# Changing a minibinder against an Imm7 family immunity protein

The target is an Imm7 family immunity protein from Kribbella lupini.

Target sequence: MHEVNLWFCLQEAGDDWEFAEVREKALRIEQLITGFDAHTIKADFRILNGKYYVTLTCFANRPRAHELGIIDSLVSEVVHLLPGSYGLIYERDDERTDFPGHDAFKVTVLARGKLSVRVDPFLSPVSLVVDDEEGMSDGG

Starting binder sequence: MSEEELRALLKKFAKKADKDEAEYLIKLIEKILKEEKPKRKNVLEFMRYFMEVAYEKVPEEAFALGEALKEAYRSGKIKEVLEELKKELEKSLQ

Predicted starting complex, target first:
Amino acid sequence: MHEVNLWFCLQEAGDDWEFAEVREKALRIEQLITGFDAHTIKADFRILNGKYYVTLTCFANRPRAHELGIIDSLVSEVVHLLPGSYGLIYERDDERTDFPGHDAFKVTVLARGKLSVRVDPFLSPVSLVVDDEEGMSDGG
Amino acid sequence: MSEEELRALLKKFAKKADKDEAEYLIKLIEKILKEEKPKRKNVLEFMRYFMEVAYEKVPEEAFALGEALKEAYRSGKIKEVLEELKKELEKSLQ
């Protein structure tokens, strides 16, 4: 099972007062997401209170190159066009053998044009927080 | 732009804003008016939403309005201009 939940607030870096340029760049992101072609992906673009928001969910039985490519294209475009953007990508692959493993969610933090990756501190480890507790994890 | 031209454009803007837009703009303006010296971040927050409404409701005037409000901020006159805008928005709500 591969689960991805993404949200970003799109904005320019610093105190840039070029409102028309930011709007143009944000609308290019909207155009990008309307072109996504995968039934496992739902994406939305919203303007609220002078701010631009993107959400994306992807739920699939395994991570696939097509859906990963769509998600990567969105993240890459946001980082390059709107380096002041911020938000989170929460994801889990319950068959994952690399970081952070199958028993945890991976959190990618977008802030100030930089991505940082960490283990989710809220629902991880899944066996202890999400699953029913019967002493399974200590093997006793 | 002259003060009289700006006042006329602000009046036009206020007549085009809908109820929800006017109410939220008034909230943002009031946050700025409570400050002895306006904080840059609060003016920027107001400007972002003002420009969103302006692009939709007064598209031909939006750029000129944006430049005039930036200049009002730079010259220390933003609170006077926002008091006038607030007054016009309140009229539109009655």

All structures and all gains or losses in binding described here are computed, and none has been checked by measurement.

## Mutant 1

Q: Binder Tyr24, in helix 2, rests against target Asn49, while Arg40, in helix 3, touches target Trp17 and forms a salt bridge with Asp15. What do Tyr24→His and Arg40→Val do?

A: The mutant is predicted to bind far worse than the start and has no reliable pose. The shorter side chains may fall short of their partners.

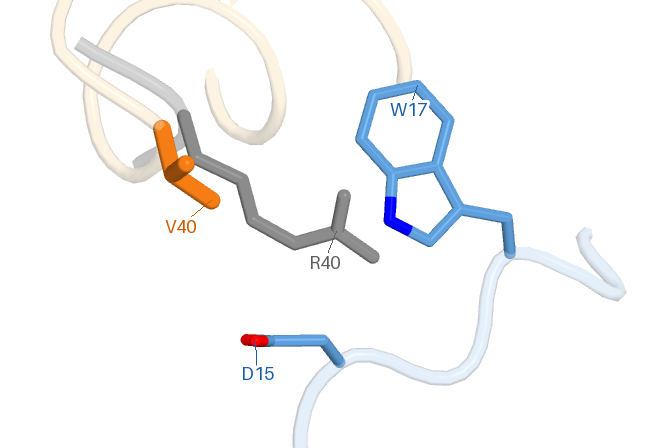
Arg40→Val overlaid on the earlier pose near target Asp15 and Trp17, with the old side chain gray, the new one orange and target residues blue. Throughout, dashed lines are the polar contacts of just the one model drawn; some don't hold up in repeat predictions, and the text doesn't count them.

## Mutant 2

Q: Binder Arg40 pairs with target Asp15, and Glu52, in helix 3, touches target Ile47 and hydrogen-bonds to the Gly50 backbone. How do Arg40→Gln and Glu52→Ile fare?

A: They underperform badly in silico, leaving the placement uncertain. Isoleucine's side chain cannot hydrogen-bond, a plausible cost, though either change could be responsible.

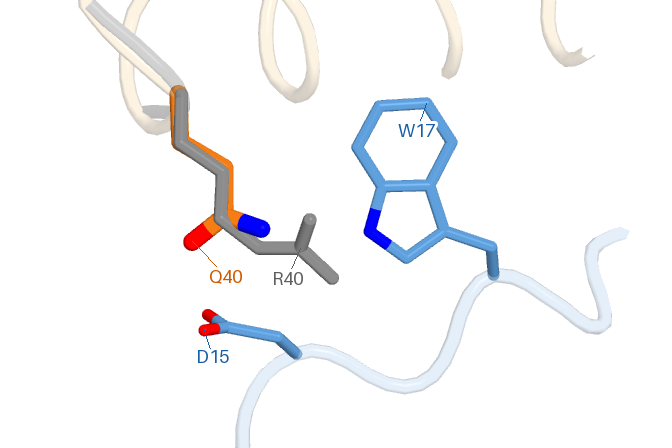
Arg40→Gln overlaid on the earlier pose near target Asp15 and Trp17.

## Mutant 3

Q: Binder Arg48, in helix 3, lies against target Phe19 and Gly50, and Glu52 bonds to that glycine's backbone. What follows from Arg48→Met and Glu52→Tyr?

A: The predicted effect is negative. No dependable pose emerges, but tyrosine may be too bulky to approach the target backbone as glutamate does.

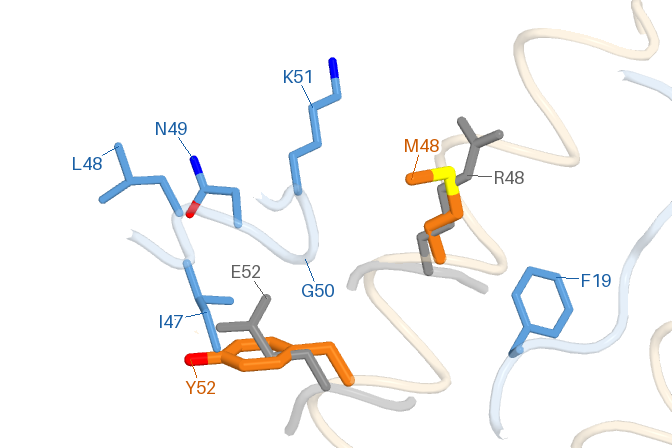
Glu52→Tyr and Arg48→Met with target Phe19, Ile47 and Gly50.

## Mutant 4

Q: Binder Arg48 and Met51, a helical turn apart, both contact target Phe19. What happens with Arg48→Pro and Met51→Thr?

A: The score is about level, and the starting design stays the current lead. However, the binder sits elsewhere, with Pro48 against target Val119 and Pro121, and Thr51 against Val119. The tie therefore does not show that the original site tolerates these changes.

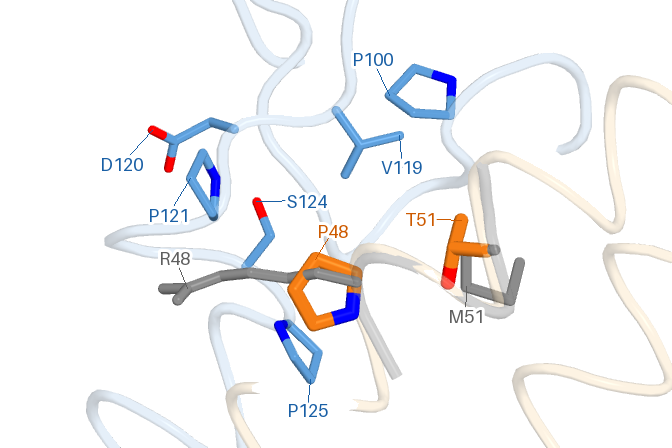
Arg48→Pro and Met51→Thr near target Val119 and Pro121, with the old binder overlaid on the new pose.

## Mutant 5

Q: Binder Lys70, in helix 4, touches target Trp17 and Phe19 and hydrogen-bonds to the Trp17 backbone. What does Lys70→Arg do?

A: It is far inferior by the score, with no trustworthy pose. The charge is unchanged, so the larger guanidinium group may fit poorly among this design's particular neighbors.

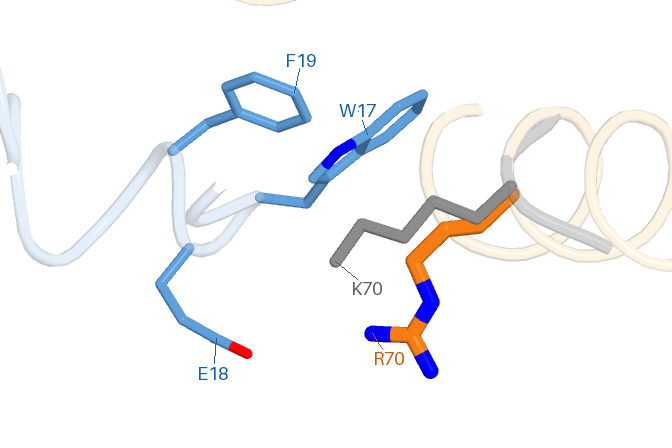
Lys70→Arg overlaid on the earlier pose near target Trp17, Glu18 and Phe19.

## Mutant 6

Q: Binder Leu44, in helix 3, meets target Trp17 and Phe19, while Glu52 meets Ile47 and Gly50. How do Leu44→Pro and Glu52→Phe compare with the current lead?

A: Predicted binding is much worse, and the pose is unresolved. Proline may distort the helix, and phenylalanine offers no polar group to the target backbone.

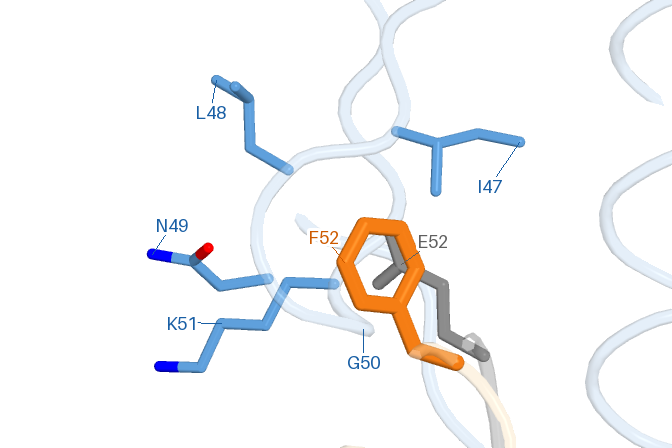
Glu52→Phe with target Ile47, Asn49 and Gly50.

## Mutant 7

Q: Binder Arg40 and Val43, both in helix 3, touch target Trp17, and Arg40 also pairs with Asp15. What comes of Arg40→His and Val43→Arg?

A: The predicted effect is strongly negative, with no clear placement. A long, charged arginine may crowd the tryptophan ring where compact valine fits, although the two changes cannot be separated.

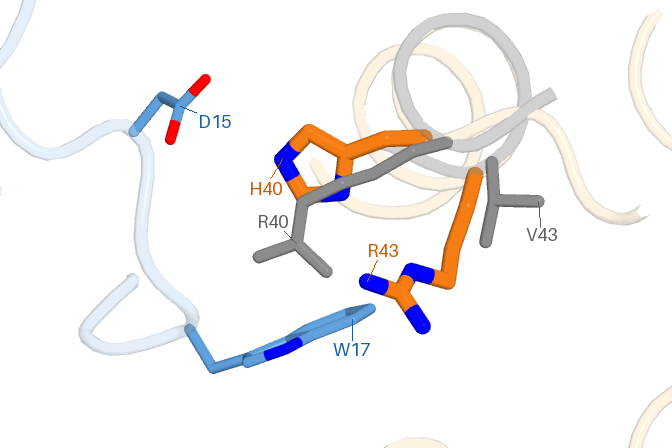
Arg40→His and Val43→Arg with target Asp15 and Trp17.

## Mutant 8

Q: Binder Glu52 touches target Ile47 and hydrogen-bonds to the Gly50 backbone. What is the effect of Glu52→Gln?

A: The mutant is predicted to bind better and becomes the current lead. Gln52 keeps those contacts and adds a hydrogen bond to the backbone of target Asn49, while binder Arg48 gains a salt bridge with target Asp16. Glutamine has glutamate's reach but can also donate hydrogen bonds, which probably suits this loop's backbone carbonyls.

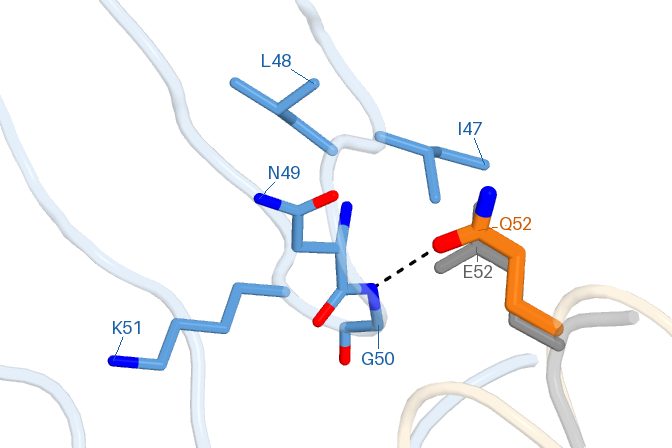
Glu52→Gln with target Ile47, Asn49 and Gly50.

## Mutant 9

Q: Binder Met47, in helix 3, contacts target Trp17 and Phe19, whereas loop residue Val58 has no lasting target contact. What do Met47→Ala and Val58→Met bring?

A: The pair outperforms the current lead in silico and is carried forward. Ala47 still touches both rings, and Met58 makes no stable contact. Binder Phe63 now meets target Ala20, and Glu67 nears the like-charged target Glu18. Binder Leu44 loses Phe19, Tyr55 loses Ala20, and Lys70 loses its backbone hydrogen bond. Alanine may let the rings settle closer, but these mixed shifts do not clearly explain the gain.

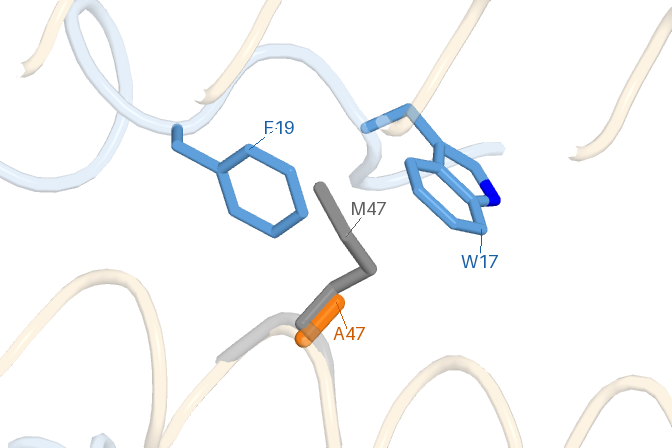
Met47→Ala with target Trp17 and Phe19.

## Mutant 10

Q: Binder Arg40 pairs with target Asp15, Leu44 touches Trp17, and Ala47 touches Trp17 and Phe19. How do Arg40→Asn, Leu44→Trp and Ala47→Phe fare?

A: This mutant is far inferior by the score and lacks a credible pose. Adding large rings beside the target's own aromatics probably overfills the space.

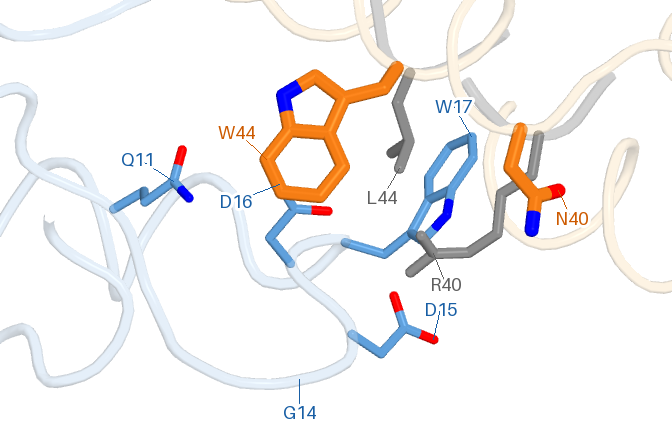
Leu44→Trp and Arg40→Asn overlaid on the earlier pose near target Asp15, Asp16 and Trp17.

## Mutant 11

Q: Binder Glu21, in helix 2, has no persistent target contact, and Phe63, in helix 4, rests on target Ala20. What about Glu21→Gln and Phe63→Asn?

A: The predicted effect is positive, making this the current lead. Gln21 still makes no regular contact, and Asn63 only grazes Ala20, so the contacts do not account for the gain. Removing a negative charge might help against an acidic target.

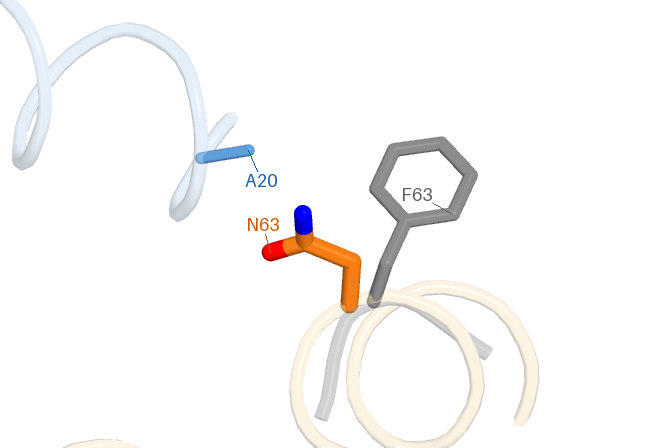
Phe63→Asn with target Ala20.

## Mutant 12

Q: Binder Ala47 touches target Trp17 and Phe19, Tyr55 in helix 3 lies against Arg23, and Leu69 in helix 4 brushes Trp17. What results from Ala47→Gly, Tyr55→Phe and Leu69→Arg?

A: The mutant underperforms by a wide margin in silico, with no settled pose. Glycine removes a contacting methyl group and may loosen the helix, though the lost hydroxyl or added charge could also matter.

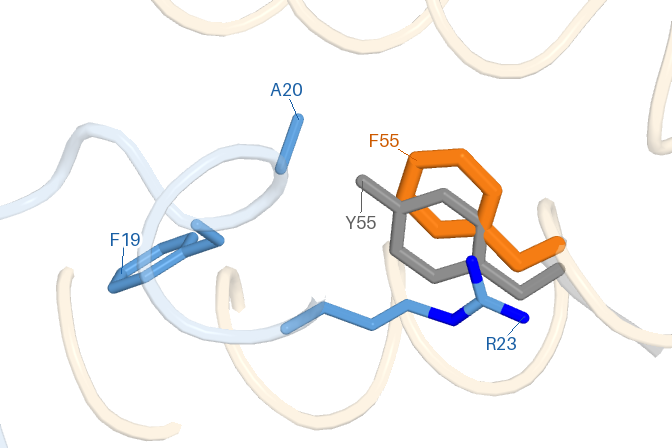
Tyr55→Phe with target Phe19, Ala20 and Arg23.

## Mutant 13

Q: Binder Ala47 meets target Trp17 and Phe19, and binder Tyr49, also in helix 3, meets target Asn49. How do Ala47→Ile and Tyr49→Asn perform?

A: They are predicted to bind worse. Both new residues keep the same partners, and binder Lys70 regains its bond to the target Trp17 backbone, so the contacts leave the decline unexplained. Isoleucine may be too bulky, or asparagine may cover less surface than tyrosine.

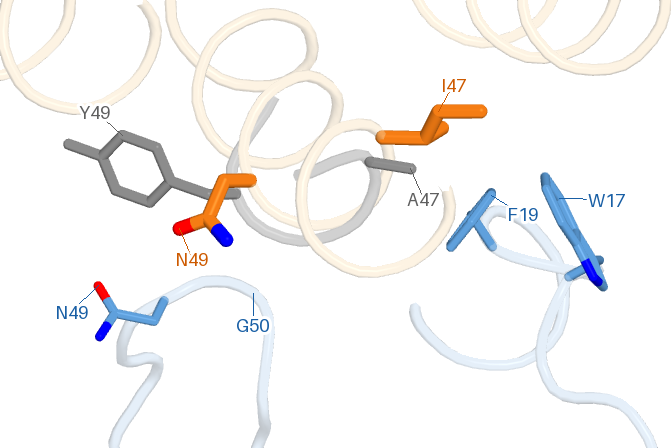
Ala47→Ile and Tyr49→Asn with target Trp17, Phe19 and Asn49.

## Mutant 14

Q: Binder Met51 contacts target Phe19, while Lys70 touches Trp17 and now forms a salt bridge with Glu18. What do Met51→Ala and Lys70→Ile do?

A: The predicted effect is heavily negative, and the placement is unreliable. Alanine likely leaves Phe19 less covered, and isoleucine cannot pair with an acid.

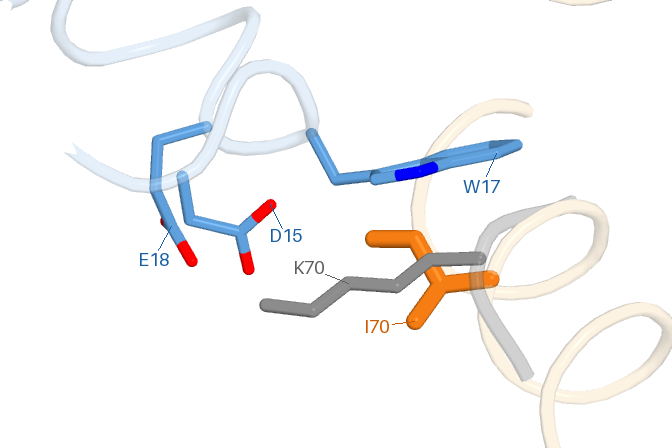
Lys70→Ile overlaid on the earlier pose near target Asp15, Trp17 and Glu18.

## Mutant 15

Q: Binder Ile32, in helix 2, has no stable target contact, Arg40 now only skims target Asp15, Asp16 and Trp17, and Lys70 touches Trp17 and pairs with Glu18. What follows from Ile32→Val, Arg40→Glu and Lys70→Arg?

A: The mutant is superior by the score and becomes the current lead. Val32 makes no lasting contact, but Glu40 hydrogen-bonds to target Trp17, plausibly through the indole NH. Arg70 stays against Trp17 and bridges both Asp15 and Glu18.

Lys70→Arg alone does badly in mutant 5, so its effect seems to depend on context. Replacing Arg40 may free Asp15 for Arg70, but no single change can be credited.

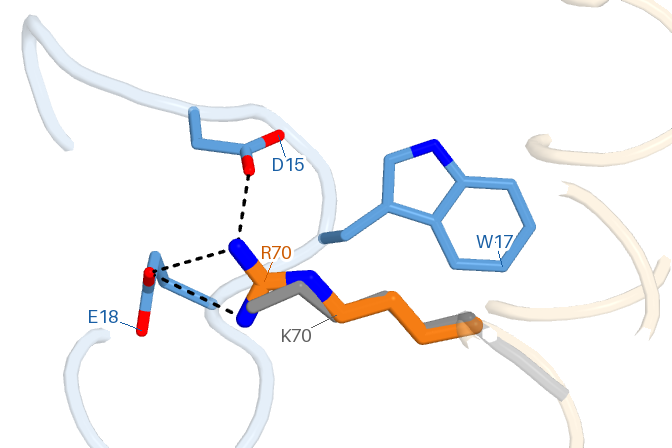
Lys70→Arg with target Asp15, Trp17 and Glu18.

## Mutant 16

Q: Binder Glu40 hydrogen-bonds to target Trp17, Arg48 touches Gly50, and Gln52 bonds to the backbone of Asn49 and Gly50. How do Glu40→Asp, Arg48→Ala and Gln52→Thr fare?

A: Binding is predicted to be far worse, without a convincing pose. Every replacement is shorter, suggesting that these contacts need reach as well as suitable chemistry.

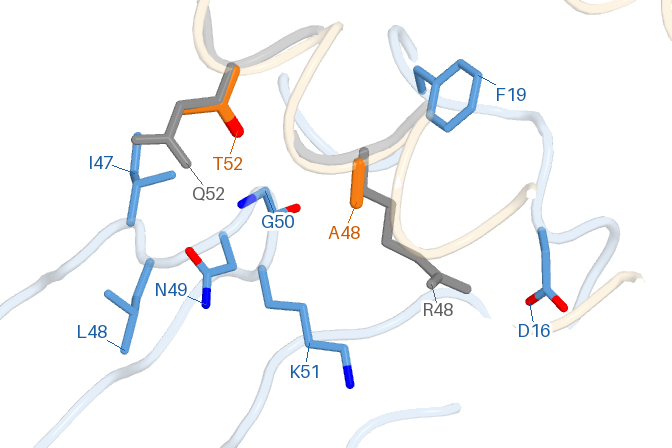
Gln52→Thr and Arg48→Ala overlaid on the earlier pose near target Ile47, Asn49 and Gly50.

## Mutant 17

Q: Binder Tyr49 lies against target Asn49, and Met51 against target Phe19. What happens with Tyr49→Ile and Met51→Phe?

A: The pair underperforms severely in silico, and its position is uncertain. A rigid ring may fit Phe19 less well than flexible methionine, while isoleucine lacks tyrosine's broad face.

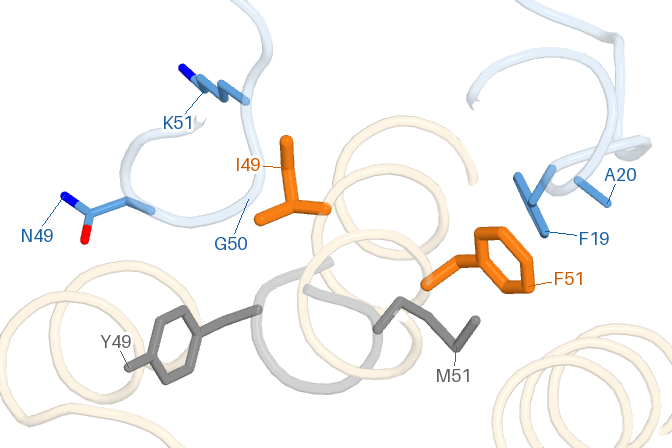
Met51→Phe and Tyr49→Ile with target Phe19 and Asn49.

## Mutant 18

Q: Binder Gly66, in helix 4, makes only faint contact with target Phe19. What does Gly66→Leu do?

A: It is inferior by the score. Leu66 and binder Arg48 now both pack against Phe19, but binder Arg74 loses its salt bridge with target Asp15. The added bulk may shift helix 4, costing more than the new packing returns.

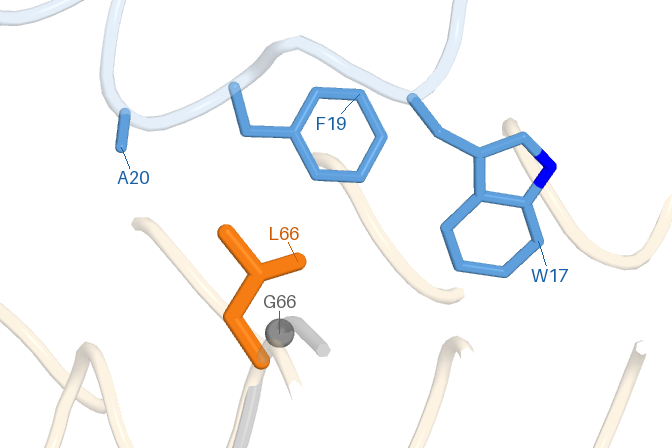
Gly66→Leu with target Trp17, Phe19 and Ala20.

## Mutant 19

Q: Binder Val43 touches target Trp17, Arg48 touches Gly50, and Gly66 grazes Phe19. What comes of Val43→Ile, Arg48→Leu and Gly66→Lys?

A: The predicted effect is sharply negative, with no dependable pose. Larger side chains at binder positions 43 and 66 may crowd the target's rings, and losing Arg48 could contribute.

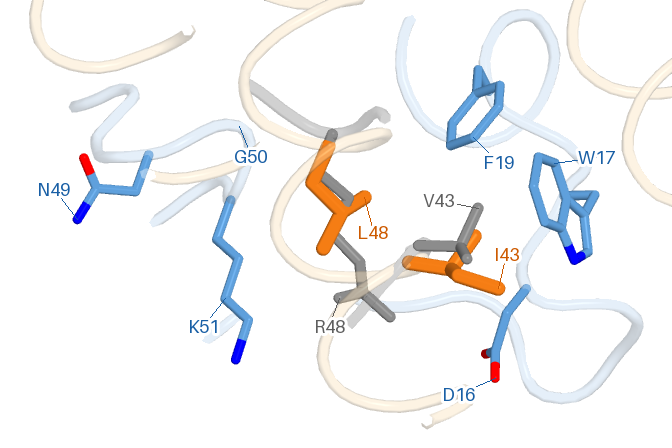
Arg48→Leu and Val43→Ile overlaid on the earlier pose near target Trp17, Phe19 and Gly50.

## The final design

Mutant 15 is the best overall and is predicted to bind far better than the start, with a confidently modelled interface. It carries Glu21→Gln, Ile32→Val, Arg40→Glu, Met47→Ala, Glu52→Gln, Val58→Met, Phe63→Asn and Lys70→Arg.

Final binder sequence: MSEEELRALLKKFAKKADKDQAEYLIKLIEKVLKEEKPKEKNVLEFARYFMQVAYEKMPEEANALGEALREAYRSGKIKEVLEELKKELEKSLQ

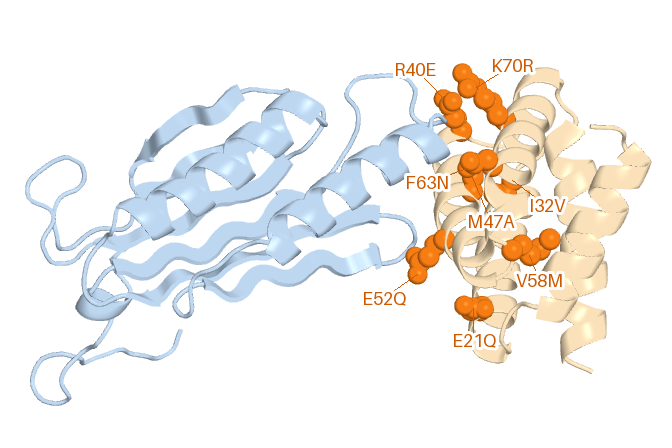
The final complex, with the target pale blue, the binder pale orange and side chains that differ from the start as orange spheres.

## What this target wants from a binder

The predictions favor a close, uncrowded fit around target Trp17 and Phe19. Binder Val43, Leu44 and Tyr73 meet the tryptophan, flexible Met51 meets the phenylalanine, and small Ala47 touches both.

At the target's Asn49–Gly50 loop, they favor glutamine at binder position 52, a benefit seen with that change alone. Binder Tyr24, Arg48 and Tyr49 also contact this loop, while Tyr55 rests against target Arg23.

For target Asp15 and Glu18, they favor positive charge on helix 4: Arg70 pairs with both, and Arg74 with Asp15. Arg70 is favored only in a design that also has Glu40, which hydrogen-bonds to Trp17.

The predictions disfavor leucine in place of binder Gly66. More tentatively, since these changes come in combinations, they disfavor extra bulk at binder positions 43, 44 and 47, glycine at 47, short or hydrophobic residues at 52, and loss of the charge at 70.